Biochemist: A tryptophan on one of the target's helices, beside an exposed strand edge, marks this site on esterase YqiA from a Cellvibrionales bacterium.

The target sequence is: MKTVIYIHGYNSSPQSHKAQLCGRYFQQCQHAGQALIDYQVPPLPFAPALAIAQLQSLIADAEQPLLIGSSLGGYYANYLAQQFDCKAVLINPAIYPDRLLVDYLGPQRNDYTGETYTLSEQHMLELQALSIDSIHQAEQRWVLLQTGDETLDYSQASAYYRRCKTVIEYGGDHSFQNFARWLPAITDFLIT

Our 63-residue minibinder starts as: GIRVKVRKEGERIIISLTDDEGLNTDIIFMEKEIPSWRNNDYLRELLAKYIEDPIESIEHIEN

The two are predicted to dock like this:
């Protein structure tokens, strides 16, 4: 049994469109007898240290963990993939989330869940603690980028992940337009 | 159909796809992962994992 863990982004939730598309596709694969996939989409706490601790516990309990991460979740997935030596697919991943989120210090609200919280400098330090200078096992990463990403500069991810398998689609946006077309290839990369 | 251009940049092989609407996509591998990349039959088989439309042409770009 392979466990695929979808790691959602900042101020997102398991109801994210991409997380749901993955779930529907994996269910179809199981119905067709192609693979047995335990698909998990944990709701993450906003604080990076708490989110990572929850993910570490989930991954440690999994038989054959595989990761999909979007945006901030891609940043987390990179760290966890290296820690646990497992495959990860990274979708429009953040590279320097602490530099981006520092502009949002103070009261915040997650519009998906209604949760309110305070983003602080301590949380920036928690993000910084997850940075990886040298990617080990680069062949276990696959990075998907769209150049129209209005939130993140795709060229930062392209440069950082330059030794990894990468898809760069010209156009699109931060949500990753037409994501479903990549699901067969993503599944092939993760499962085989 | 899809027009394909393939080039090597250092240790990376960049496979550029352009569809009939002009949408561009780059698929990038480390050369060691696809050592047969100069062979067009190999490329057609490889790219079948990523595209459903027929390939019209494959052009190798020399630097």
């Amino acid at each position: 049994m392979k466990t695929v863990i979808y790691i959602h982004g900042y101020n997102s939730s398991p109801q994210s469109h991409k997380a749901q598309l993955c779930g529907r596709y994996f269910q179809q694969c199981q119905h067709a007898g192609q693979a047995l996939i335990d698909y998990q989409v944990p709701p993450l706490p906003f604080a990076p240290a708490l989110a990572i601790a929850q993910l570490q516990s989930l991954i440690a309990d999994a038989e054959q963990p595989l990761l999909i991460g979007s945006s901030l979740g891609g940043y987390y997935a990179n760290y966890l993939a290296q820690q646990f030596d497992c495959k990860a697919v990274l979708i429009n991943p953040a590279i320097y989330p602490d530099r981006l989120l520092v502009d949002y210090l103070g009261p915040q609200r997650n519009d998906y869940t209604g949760e309110t919280y305070t983003l602080s400098e301590q949380h920036m330090l928690e993000l910084q603690a997850l940075s990886i200078d040298s990617i080990h096992q680069a062949e276990q990463r696959w990075v998907l980028l769209q150049t129209g990403d209005e939130t993140l500069d795709y060229s930062q991810a392209s440069a950082y992940y330059r030794r990894c398998k990468t898809v760069i689609e010209y156009g699109g946006d931060h949500s990753f337009q037409n994501f479903a077309r990549w699901l067969p290839a993503i599944t092939d990369f993760l499962i085989t | 159909g899809i027009r394909v251009k393939v080039r090597k940049e250092g240790e990376r092989i960049i496979i550029s796809l352009t569809d009939d609407e002009g949408l561009n996509t780059d698929i990038i591998f480390m050369e060691k992962e696809i050592p047969s990349w100069r062979n067009n039959d190999y490329l057609r088989e490889l790219l079948a994992k990523y595209i459903e439309d027929p390939i019209e042409s494959i052009e190798h770009i020399e630097n």

How do they meet?

Structural biologist: The structures are models, so read every effect on binding as a prediction. The binder's third strand pairs with the target's, backbone to backbone, at target T166, I168 and Y170. Binder T25 rests against that tryptophan, W182, as does Y50 from the binder's helix. We compare each candidate with the parent, the best design so far.

Biochemist: Binder I28 makes the backbone bond to target T166 and lies against T166 and I168. Is I28L a good or bad idea for binding?

Structural biologist: Predicted binding drops. Leucine keeps the same contacts, so they don't explain it. Isoleucine branches at its beta carbon, which may suit this strand position better.

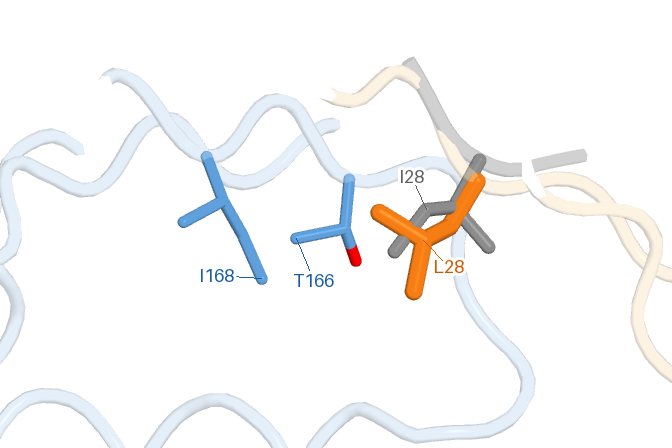
I28L beside target T166 and I168, with the old side chain gray, the new one orange and target residues blue. In every panel, a dashed line is a polar contact in that particular model; a bond that most other predictions lack is treated as absent in the text.

Biochemist: Binder M30, at the end of that strand, leans on target R163. Does M30F improve affinity?

Structural biologist: No, predicted affinity falls sharply. Phenylalanine still touches R163, but a rigid ring probably fits less well than slender, flexible methionine.

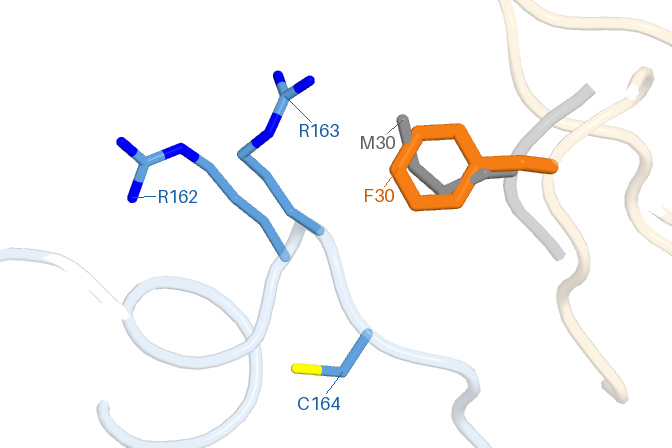
M30F with target R162, R163 and C164.

Biochemist: What would you expect from M30W, at the same contact with R163?

Structural biologist: Weaker binding. Tryptophan still meets R163, and binder R12 now rests on target R162. However, binder I27 loses target V167, and binder E33 comes near the like-charged target E139. The bulk seems to disturb its surroundings.

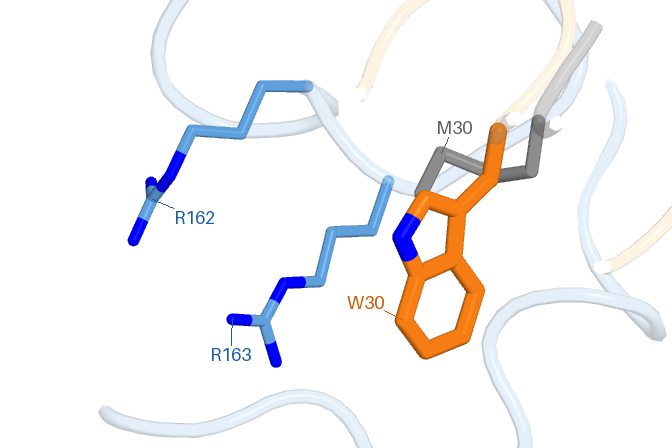
M30W with target R162 and R163.

Biochemist: Back to I28, against target T166 and I168. Does I28M improve recognition?

Structural biologist: No, modelled recognition worsens. Again the contacts survive. Like leucine, methionine lacks a beta branch, so shape may matter here beyond hydrophobicity.

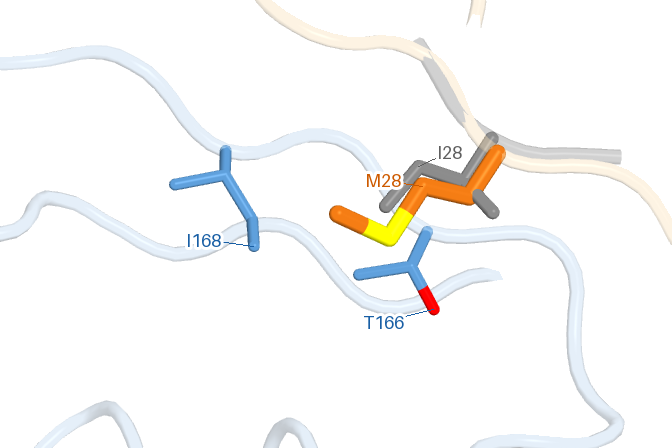
I28M with target T166 and I168.

Biochemist: Binder F29 lies against target K165. How does the F29W candidate compare with the parent?

Structural biologist: It is predicted to bind more tightly and becomes the parent. Tryptophan keeps the K165 contact, though binder I28 stops packing against target T166. The broader ring plausibly covers more of the lysine's hydrocarbon chain and interacts better with its charge.

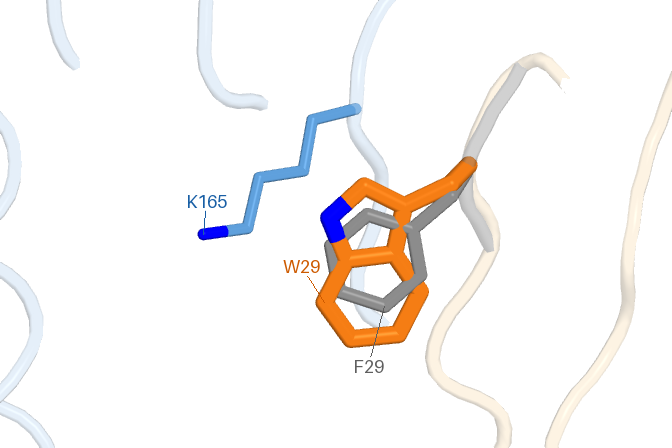
F29W with target K165.

Biochemist: Binder I27 touches target V167. Is I27L a good move or a bad one?

Structural biologist: A good one: predicted affinity rises, and we carry it forward with W29. Leucine holds V167 and also reaches target W182, while I28 regains T166. Branching farther from the backbone probably lets it bridge the target's strand and helix.

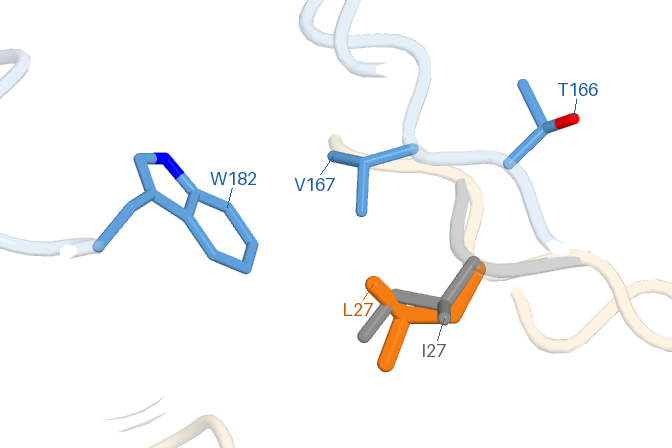
I27L with target T166, V167 and W182.

Biochemist: R12, on the binder's second strand, only grazes target R162. Can you tell me whether R12E helps affinity?

Structural biologist: No, computed affinity drops. Glutamate beside arginines sounds attractive, but it merely brushes R162 and R163 and forms no steady salt bridge. These faint contacts don't account for the loss.

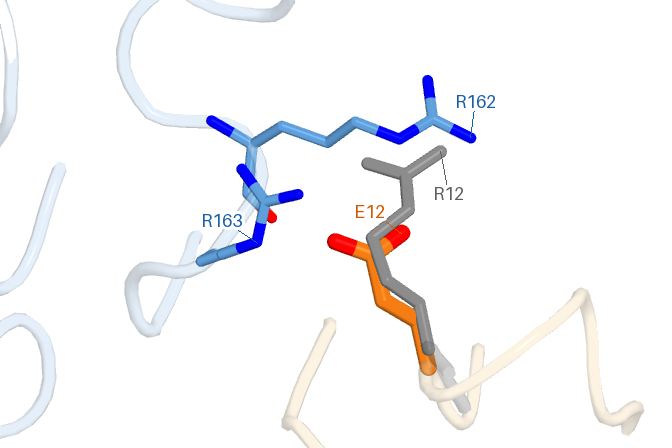
R12E with target R162 and R163.

Biochemist: D41, in the binder's helix, has no lasting target contact. What should D41E do to binding, if anything?

Structural biologist: Probably nothing, and the parent stays. Glutamate keeps the charge and makes no lasting contact either.

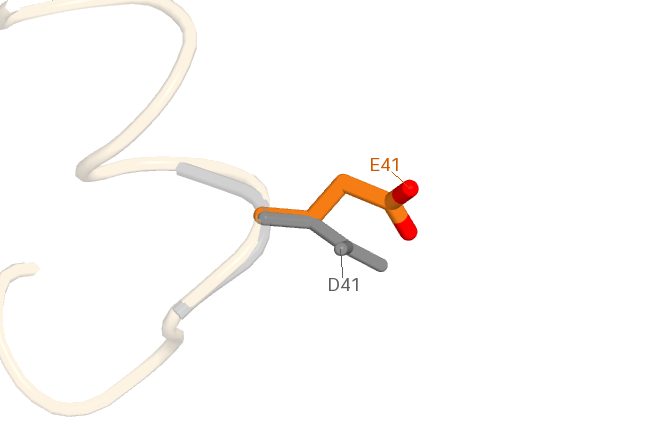
D41E, with no target residue near enough to draw.

Biochemist: Binder E33 sits in a loop, skimming target E139 and R163. Is the target better recognized with E33A?

Structural biologist: No, predicted recognition is poorer. Alanine has no steady contact. Perhaps the acid offers a loose attraction to R163, but so light a touch leaves the cause uncertain.

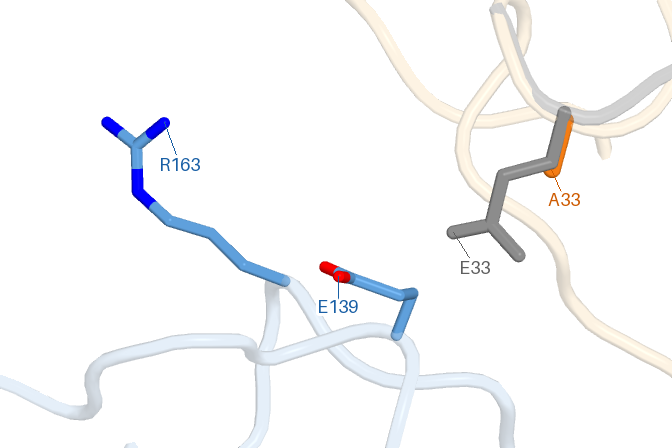
E33A with target E139 and R163.

Biochemist: In the parent, Y50 nestles against target W142, K165 and A185 and hydrogen-bonds to K165. Describe how Y50F binds by comparison.

Structural biologist: More weakly in the model, and in a different pose, where phenylalanine just brushes target Y154. Only a hydroxyl is removed, which suggests that its bond to K165 helps seat the binder.

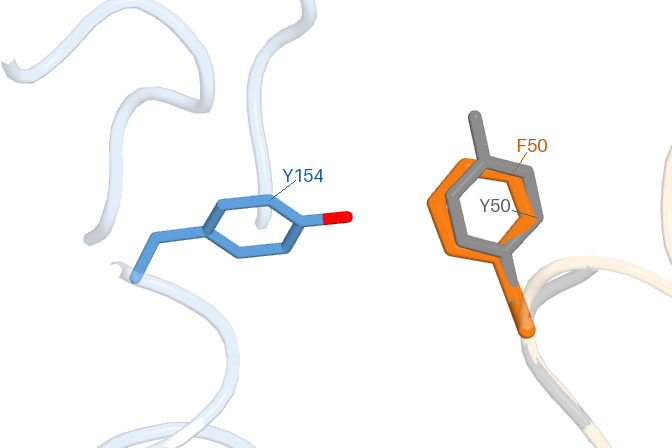
Y50F near target Y154, with the old binder overlaid on the new pose.

Biochemist: Its neighbor K49 lightly touches target A185 and D188. K49A: good or bad for binding?

Structural biologist: Very bad, by the prediction. Alanine makes no steady contact. The lysine's attraction to D188 may matter more than its light touch suggests.

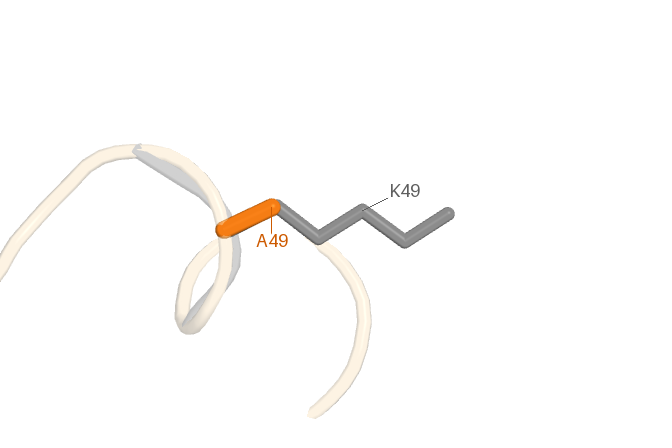
K49A, with the old binder overlaid on the new pose and no target residue near enough to draw.

Biochemist: Binder L27 touches target V167 and W182, W29 touches K165, and N40 has no steady partner. Does L27I/W29F/N40D raise affinity?

Structural biologist: No, predicted affinity drops steeply. I27 keeps V167 but loses W182, F29 still meets K165, and D40 has no steady partner. Undoing two earlier gains is a likely cause, though this candidate cannot separate the three swaps.

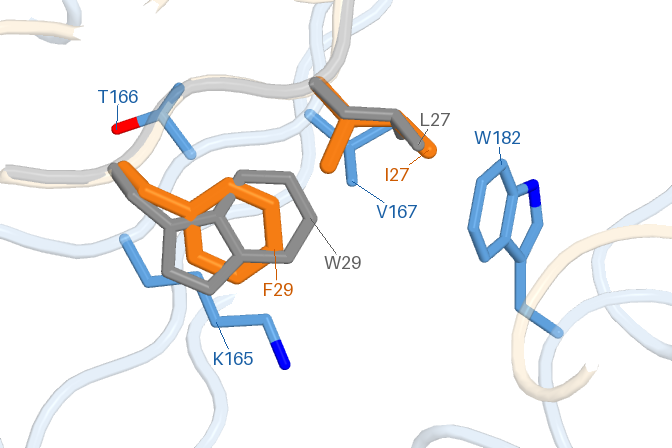
L27I and W29F with target K165, T166, V167 and W182.

Biochemist: Returning to M30, against target R163, what do you expect of M30R?

Structural biologist: Much weaker binding. Arginine still lies against R163, putting two positive charges together. Repulsion probably contributes, but the neutral rings also lose here, and all three replacements are larger than methionine.

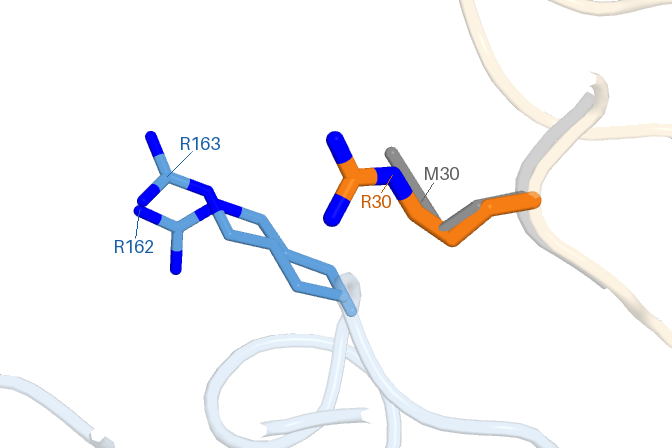
M30R with target R162 and R163.

Biochemist: Binder N24 rests on target Y170 and shares a backbone bond with it. S36, in a loop, and N40, in the helix, make no steady contact. Does N24K/S36G/N40D give better recognition?

Structural biologist: Yes, predicted recognition improves, and this becomes the parent. K24 keeps both interactions with Y170, while G36 and D40 have no lasting partners. Lysine might lie well along the ring, or the other swaps might help the binder's fold. The contacts don't settle it, and no single swap earns the credit.

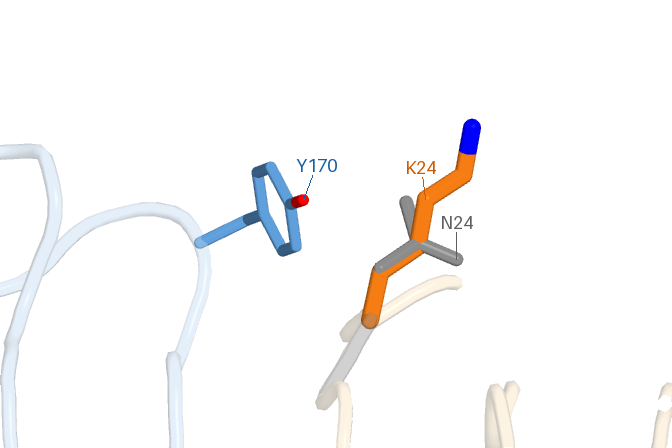
N24K with target Y170.

Biochemist: Binder D26 makes a backbone bond to target I168, and both hydrogen-bonds to Y170 and lies against it. How does D26L bind relative to the parent?

Structural biologist: Far more weakly, by the prediction, and no reliable pose emerges, so I can't describe new contacts. Leucine's side chain cannot hydrogen-bond, and losing the link to Y170 may loosen the strand pairing.

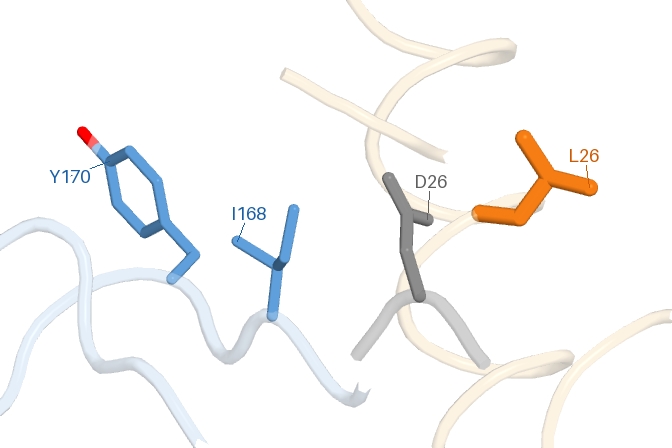
D26L with target I168 and Y170.

Biochemist: Which design comes out best overall?

Structural biologist: The one carrying N24K/I27L/F29W/S36G/N40D. It is predicted to bind far better than the starting design, with a confidently modelled interface.

Its sequence is: GIRVKVRKEGERIIISLTDDEGLKTDLIWMEKEIPGWRNDDYLRELLAKYIEDPIESIEHIEN

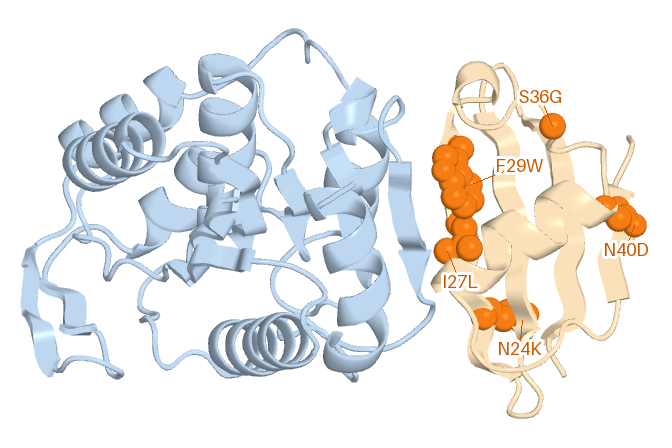
The whole final complex, with the target pale blue, the binder pale orange and side chains that differ from the start as orange spheres.

Biochemist: So what does this target want from a binder?

Structural biologist: The predictions favor a strand paired with target T166, I168 and Y170 through binder positions 28, 26 and 24. Along it, they favor aspartate at 26 to bond with Y170, leucine at 27 to span V167 and W182, beta-branched isoleucine at 28, tryptophan at 29 against K165, and slim, neutral methionine at 30 against R163. Lysine at 24 is supported only together with G36 and D40.

In the final model, binder T25 rests on target E169 and W182, and binder E11 forms a salt bridge with R163, though neither is varied. The binder's helix supplies a second anchor. K49 forms a salt bridge with target D188, while Y50 sits among W142, K165, W182 and A185, hydrogen-bonding to K165 and making a backbone bond with R181.

The models argue against large rings or arginine at 30, leucine or methionine at 28, leucine at 26, and removing the hydroxyl at 50. They also favor keeping the binder's charged R12, E33 and K49, even where their contacts look faint.